Designing a nanobody against a RelE/ParE family toxin

The target was a RelE/ParE family toxin from a type II toxin-antitoxin system of a Chloroflexota bacterium. The site considered here spanned a strand near its amino terminus, the loop that follows, and a helical surface mixing charged and hydrophobic side chains.

Target sequence: MPEVVYYETARGHEPVAVYVERLGRSGDKRDVAAILDLIVELEDRGSALRMPDARIIDRNARIFELRPRSHRIAYAEHGGCYVLLHAWRKQSQHLDRRALATAQRRLADWRDRHGEER

Starting nanobody sequence: QVQLVESGGGLVQAGGSLRLSCAVSGRTISLFPMGWFRQAPGKEREFVAGIGLGGSSTYVADSAKGRFTISRDNAKNSVYLQMDSLKPEDTALYYCAADGRGLVDTLGNPEAYDYWGQGTQVTVSS

The two are predicted to dock like this:
């Protein structure tokens, strides 16, 4: 089973982990539980995870999103791991282009710093 | 099957140092909140240190602040407790715990942790 990791910047900041921690501090316990449950499902099922829990959002870069409740978490595979790149609150039924751009930038940063092979 | 195995305990003189390790097997749960607790004879189990979802989200109980450091090594699926400037009152059975369901709303609540190790004894002599 592929492992799941949080994206971290070169300086060690982990935006997705911080996002989830902020939800916990604000009292959004159902949302936190739903997010962590889908992270476990991603670790257990990998590419078998499908709608409504996950979908592809960039075919060229192979970026996907987890869909826990009103939250979205972009992820991609690198080096045998799923990297959780960016988390945001769903604003509409349409793909959030700014969120995708953030995920694309972070994936490129991660790959530049963690070696090749994917 | 998820297992937590503590190691690194032992006998040390006051002022000394120990490093406890908690190896997690059976699942990649280093992504979830983890904590160290301790229990001295005749006392209730008390929170010592915890590490949240982010690697920089750590908390150390007031009784250990400035002396103990918690850390995580995701590649080894392990959590560590570095204990410096040990005191006789630190003598206890130390437990590693993990929140595999994300139910911990504070790192100090033992009832929210789903998995527990068997403990490693730390004894600090005068």
């Amino acid at each position: 089973m592929p492992e799941v990791v949080y994206y971290e910047t070169a300086r060690g900041h982990e935006p997705v982990a911080v996002y989830v921690e902020r939800l916990g501090r604000s009292g959004d316990k159902r949302d936190v539980a739903a997010i962590l449950d889908l992270i476990v499902e991603l670790e257990d099922r990998g590419s078998a995870l499908r709608m409504p829990d996950a979908r592809i959002i960039d075919r060229n870069a192979r970026i996907f999103e987890l869909r826990p409740r009103s939250h979205r978490i972009a992820y991609a595979e690198h080096g045998g791991c799923y990297v959780l790149l960016h988390a945001w609150r769903k604003q509409s039924q349409h793909l959030d282009r700014r969120a995708l751009a953030t995920a694309q930038r972070r994936l490129a940063d991660w790959r530049d710093r963690h070696g090749e092979e994917r | 099957q998820v297992q937590l195995v503590e190691s690194g305990g032992g006998l040390v003189q006051a002022g000394g140092s120990l490093r406890l390790s908690c190896a997690v097997s059976g699942r990649t749960i280093s992504l979830f909140p983890m904590g160290w607790f301790r229990q001295a004879p005749g006392k209730e189990r008390e929170f010592v240190a915890g590490i949240g979802l982010g690697g920089s989200s750590t908390y150390v109980a007031d009784s250990a602040k400035g002396r103990f450091t918690i850390s995580r090594d995701n590649a080894k699926n392990s959590v560590y407790l570095q204990m410096d400037s040990l005191k006789p009152e630190d003598t206890a059975l130390y437990y590693c715990a993990a929140d595999g369901r994300g139910l911990v709303d504070t790192l100090g609540n033992p009832e929210a942790y789903d998995y527990w190790g068997q403990g490693t004894q730390v004894t600090v002599s005068s």

Every structure and effect described here was computed, and none rests on a binding measurement. Each variant was made from the best design so far, called the template, and compared with it. Changes always refer to the nanobody, whose binding loops are CDR1, CDR2 and CDR3. The starting design, which could not be placed reliably on the toxin, was the initial template.

The first change, T28->H in CDR1, was expected to hurt. It exchanged a small hydroxyl-bearing side chain for a larger imidazole ring, but neither design had a dependable position on the target, so no contact could explain the result. The template kept T28.

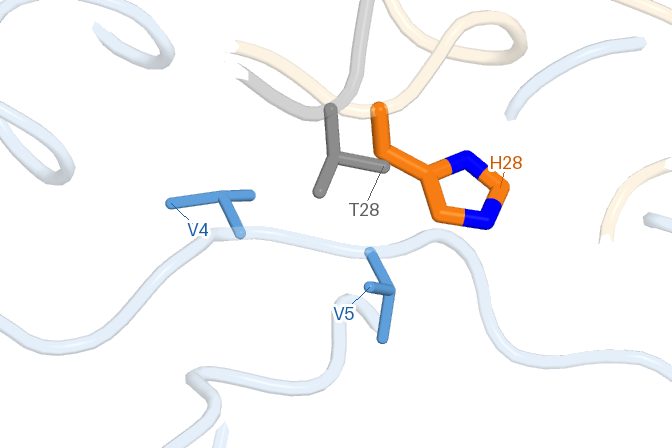
T28->H near target V4 and V5, with the old binder laid onto the new pose, the old side chain in gray, the new one in orange and target residues in blue. Only one of the repeated predictions is pictured each time, with dashes for its possible hydrogen bonds; the text counts only contacts that most of the models share.

R101->I in CDR3 made no appreciable difference to predicted binding. The isoleucine grazed target V32, A33 and L36, whereas the arginine design had no trustworthy placement. These nonpolar neighbours suit isoleucine chemically, but the contact may have been too light to matter. The change was dropped.

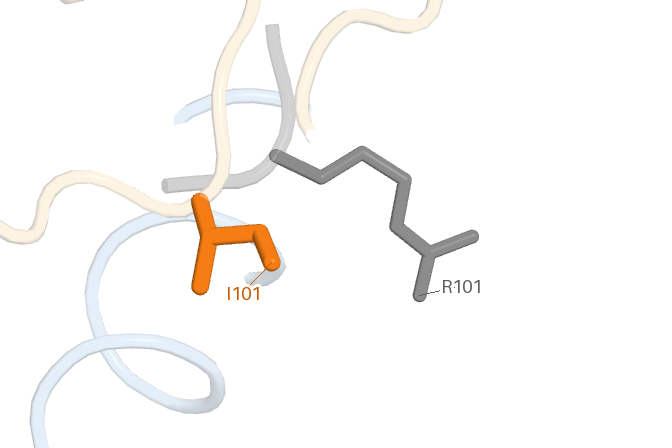
R101->I, with the old binder laid onto the new pose and no target residue near enough to draw.

With L31->W in CDR1, binding was expected to suffer. Tryptophan is much bulkier than leucine, but the binding arrangement was uncertain both before and after, leaving the cause unknown. Leucine stayed.

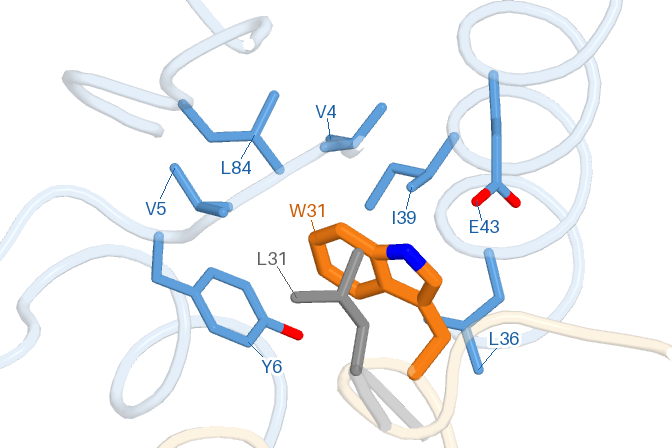
L31->W among target V4, V5, Y6, L36, I39, E43 and L84.

D105->Q in CDR3 was predicted to be roughly neutral. Replacing the negative charge with a longer, uncharged amide left the nanobody without a settled position, and the change was not kept.

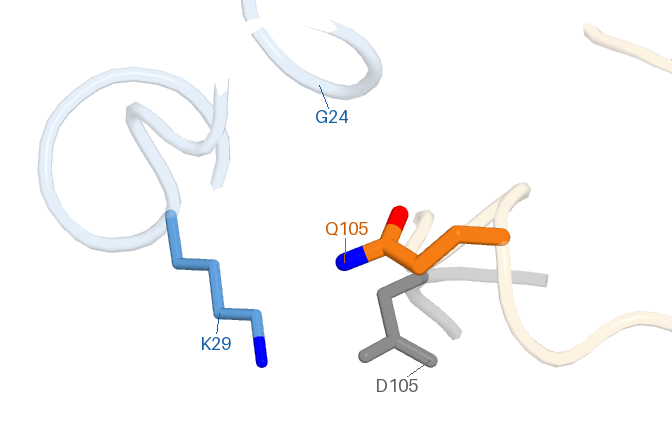
D105->Q with target G24 and K29.

T28->P was expected neither to help nor to hurt. Proline restricts the backbone and can stiffen a loop, but no well-defined complex emerged here. The starting design remained the template.

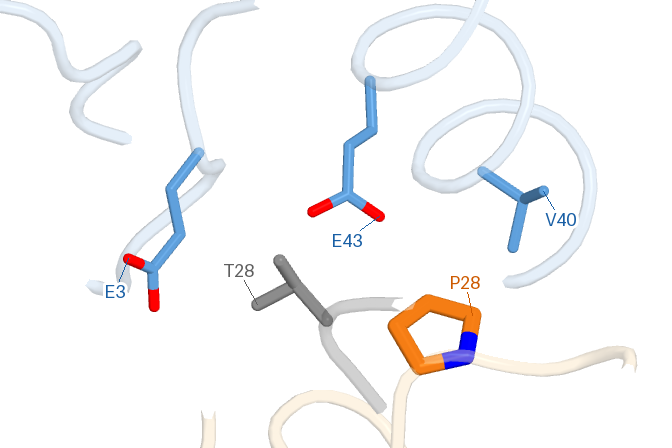
T28->P with target E3, V40 and E43.

The pair T28->S/D105->E was expected to help. Where the template had offered no interpretable interface, binder S28 now hydrogen-bonded to the backbone of target V4, and to target E43 through both its side chain and its backbone. Binder E105 only brushed target G24 and R25.

Serine keeps threonine's hydroxyl without its methyl group, which may have let it fit between the target's strand and helix in a way that threonine, histidine and proline did not. Neither change was tested alone, however, so the richer contacts of S28 did not establish it as the cause. Both changes entered the template.

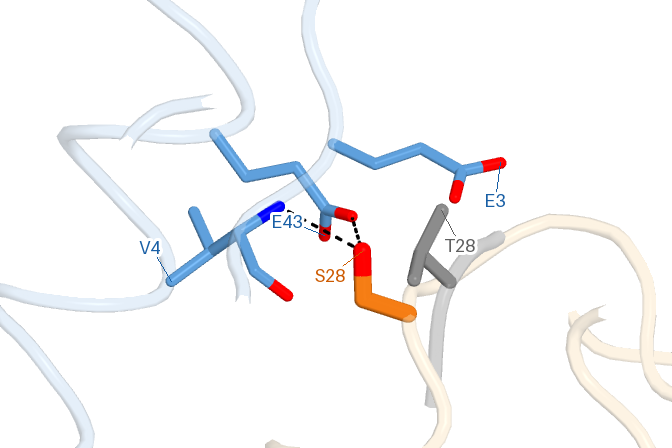
T28->S with target E3, V4 and E43.

G55->W/V104->T was expected to hurt badly. In the template, G55 in CDR2 lay just within reach of target E14, and V104 in CDR3 rested against target E21. The variant could no longer be placed reliably. Tryptophan may have crowded the loop or removed flexibility that glycine allowed, while threonine put a hydroxyl where valine had offered a nonpolar surface. Their effects could not be separated, and both were discarded.

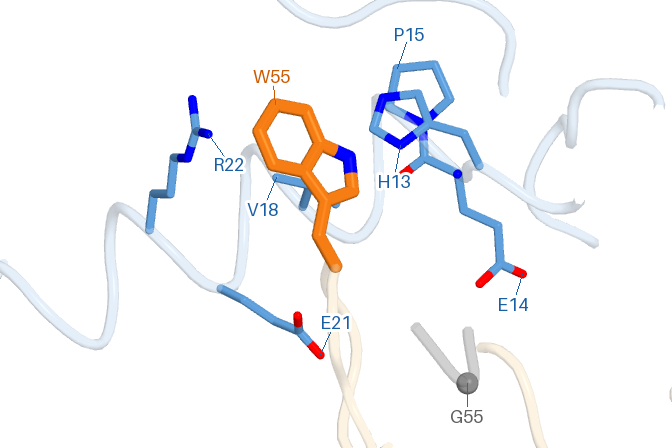
G55->W with target H13, E14, P15, V18, E21 and R22, the variant laid onto the earlier design's pose.

A large predicted loss followed L53->D in CDR2. The leucine had packed against target V20 and E21 while its backbone hydrogen-bonded to E21, and with aspartate the complex became uncertain. A plausible reading is that the change both removed hydrophobic contact and brought a negative charge up to a glutamate. The template was unchanged.

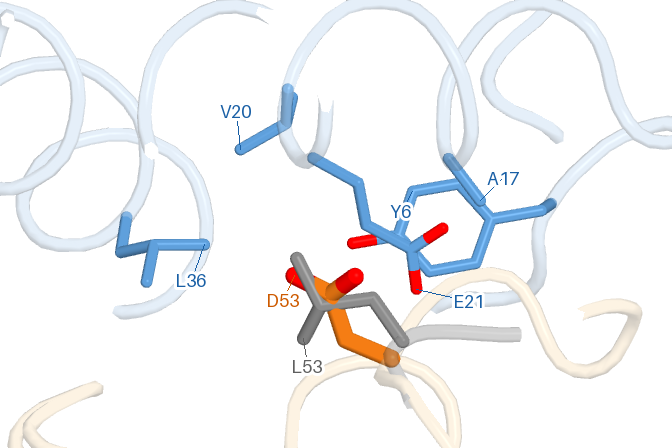
L53->D with target Y6, A17, V20, E21 and L36, the variant laid onto the earlier design's pose.

L53->I was expected to hurt as well, though less severely. No dependable arrangement replaced leucine's contacts with target V20 and E21. Isoleucine is just as hydrophobic but branches closer to the backbone, which suggested that shape mattered at this position along with nonpolar character. L53 was retained.

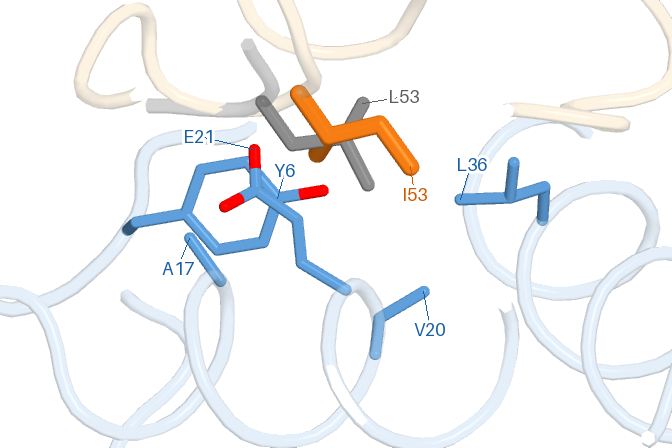
L53->I among target Y6, A17, V20, E21 and L36.

Together, L31->F/G54->S/R101->V were expected to do considerable harm. Binder L31 had leaned on target I39, binder G54 had skimmed target Y6, E14 and A17, and binder R101 had made glancing contact with target V32 and L36. The variant had no clear placement. Added bulk at position 31 or 54 could have disturbed a close fit, but no single change could be blamed, and none was carried forward.

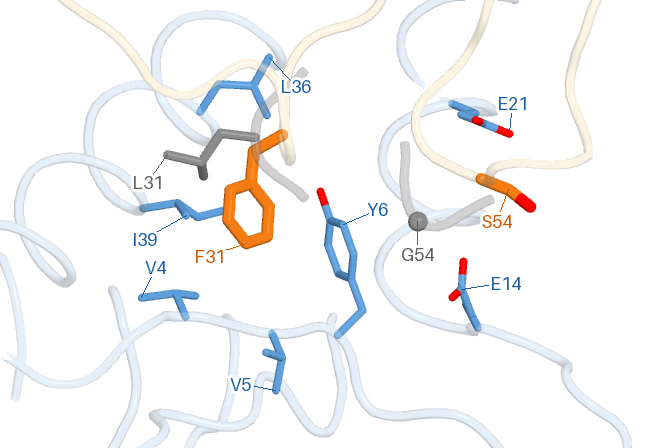
L31->F and G54->S with target V4, V5, Y6, E14, E21, L36 and I39.

L53->R was expected to hurt greatly. Leucine's packing on target V20 and E21 gave way to an unresolved complex, even though arginine can in principle pair with glutamate. With an acid, a base and an isomer all faring worse, the simplest inference was that this spot favored leucine's particular hydrophobic shape. The template kept it.

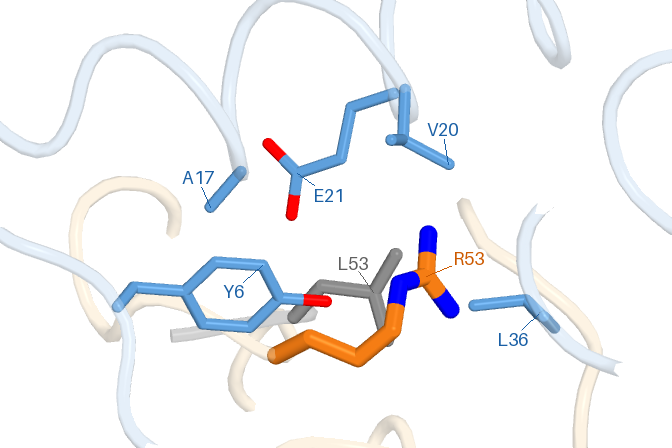
L53->R with target Y6, A17, V20, E21 and L36, the variant laid onto the earlier design's pose.

For L31->F/S57->R, the expected harm was large. The template had L31 against target I39 and S57, in CDR2, hydrogen-bonded to target E21, whereas the variant's position was indeterminate. Either larger side chain might have failed to fit. Phenylalanine at position 31 had now appeared in two poor variants, but always with other changes, so the case against it was only suggestive. The pair was rejected.

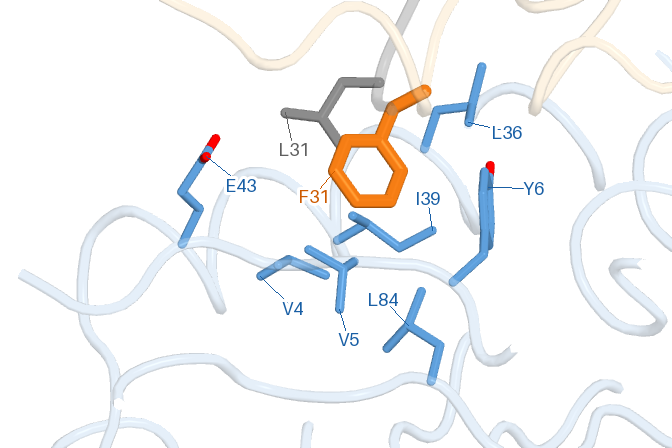
L31->F among target V4, V5, Y6, L36, I39, E43 and L84.

S56->E in CDR2 was expected to help greatly. Serine had only grazed target E14 and E21. The longer glutamate packed against target H13 and hydrogen-bonded to it and to the backbone of target E14. Elsewhere, binder L31 gained packing on target L36. The new carboxylate also sat near the negative charge of target E14, but the added interactions apparently outweighed any repulsion, a reminder that a residue's backbone can be a partner even when its side chain is unwelcoming. E56 joined the template.

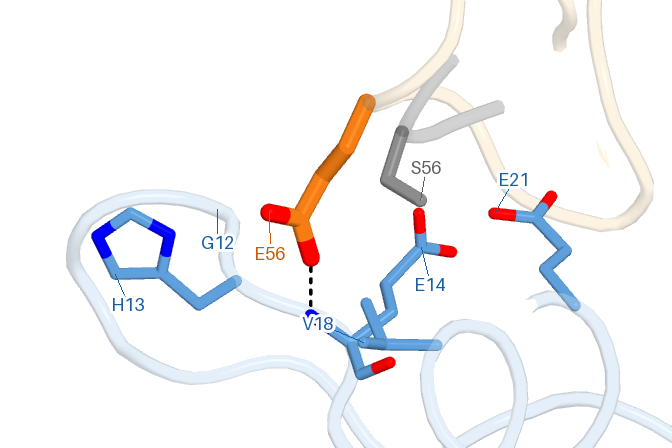
S56->E with target G12, H13, E14, V18 and E21.

At the neighbouring position, S57->T was also expected to help. Threonine preserved serine's hydrogen bond to target E21, while binder N74 gained packing on target V5 and binder V104 lost its packing on target E21. The branched side chain may have steadied the loop while keeping the hydroxyl available, although the contacts alone did not clearly explain the gain. T57 was carried forward.

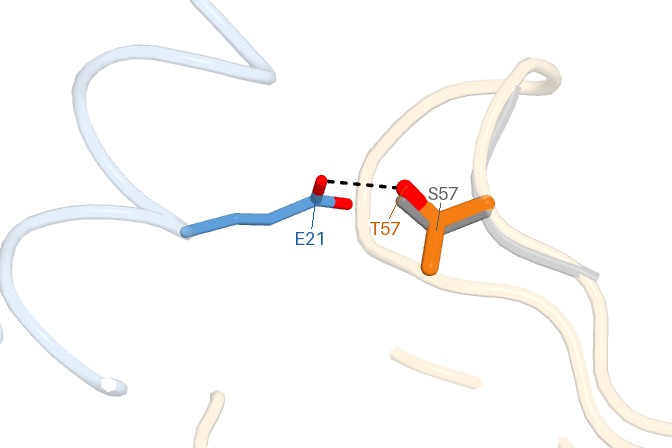
S57->T beside target E21.

The combination S28->Y/G54->W/G55->H was expected to hurt severely. Binder S28 had hydrogen-bonded to target V4 and E43, binder G54 had lain lightly against target E14, A17 and E21, and the backbone of binder G55 had by now formed a hydrogen bond to target E14. With rings at all three positions, no reliable complex remained. Crowding at these close approaches was a likely cause, though each change's share was unknown. The template stood.

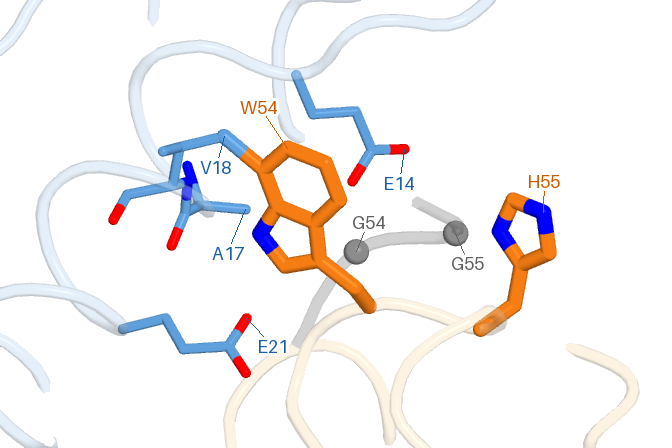
G54->W and G55->H with target E14, A17, V18 and E21.

P33->V/G100->S/R101->N was expected to help by a wide margin. Position 33 in CDR1 had no persistent target contact as either proline or valine. In CDR3, S100 acquired a light touch on target L36 that glycine had lacked, and N101 brushed target V32 and L36 much as arginine had. Binder V104 regained packing on target E21 and added target R25, while binder N74 lost its packing on target V5.

The faint contacts at the changed positions did not account for so large a gain. Replacing a proline and a glycine alters the shapes a backbone can adopt, so the loops may have settled differently and presented other residues better. All three changes entered the template, with the credit belonging to the group.

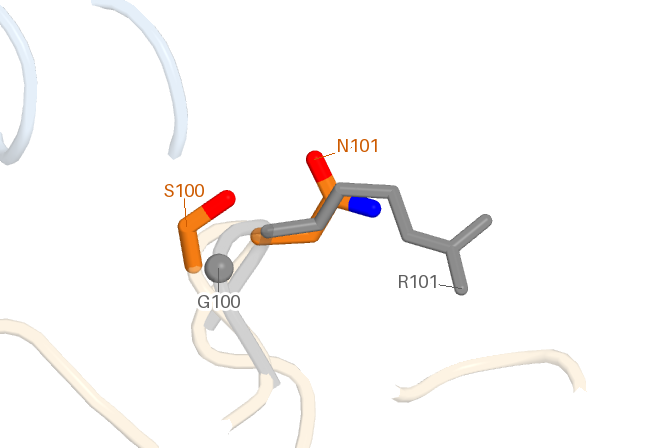
R101->N and G100->S, with no target residue near enough to draw.

L103->F in CDR3 left expected binding essentially unchanged. Leucine had packed against target K29 and V32, and phenylalanine kept those contacts while also reaching target G24. The position seemed to accommodate either hydrophobic side chain without rewarding the extra contact, so L103 stayed.

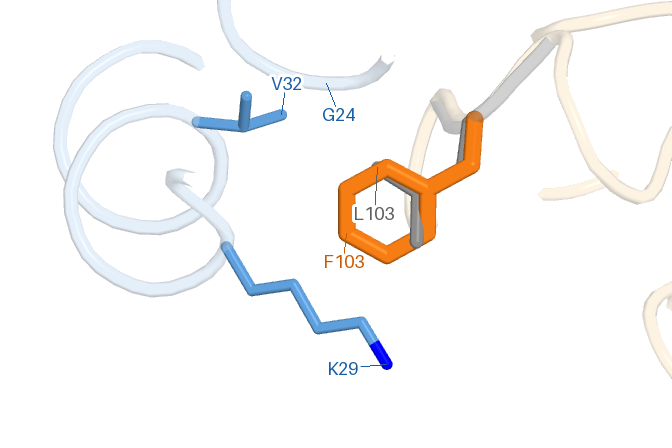
L103->F with target G24, K29 and V32.

The best design overall carried T28->S/P33->V/S56->E/S57->T/G100->S/R101->N/D105->E. It was predicted to bind far better than the starting nanobody, and its interface was modelled with confidence.

Final nanobody sequence: QVQLVESGGGLVQAGGSLRLSCAVSGRSISLFVMGWFRQAPGKEREFVAGIGLGGETTYVADSAKGRFTISRDNAKNSVYLQMDSLKPEDTALYYCAADSNGLVETLGNPEAYDYWGQGTQVTVSS

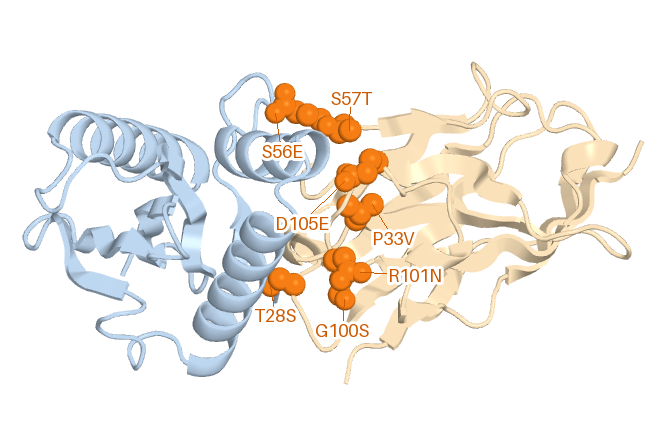
The whole final complex, with the target in pale blue, the binder in pale orange and side chains that differ from the start as orange spheres.

Against this target, the predictions favored a CDR1 that combined polar and hydrophobic contacts. Binder R27 supplied a positive charge for salt bridges with target E43 and D44. Small hydroxyl-bearing residues followed the target's strand, with binder S28 bonding to the backbone of target E3 and V4 and to E43, and binder S30 to target V4 and Y6. Binder L31 covered the nonpolar patch of target L36, I39 and V40. R27 and S30 were never varied, so their roles rested on modelled contacts alone.

In CDR2, the predictions favored leucine at 53 against target Y6, V20 and E21, glycines at 54 and 55, glutamate at 56 reaching target H13 and the E14 backbone, and threonine at 57 bonding to target E21. In CDR3, they favored hydrophobic packing, with leucine or phenylalanine at 103 on target K29 and V32, and valine at 104 on target E21 and R25. Binder V33, S100 and N101 were favored as a set, and E105 alongside S28. They argued against charge or altered branching at binder position 53, histidine at 28 and tryptophan at 31. Less certainly, because the changes came in combinations, they also argued against tyrosine at 28, phenylalanine at 31, larger residues at 54 and 55, arginine at 57 and threonine at 104.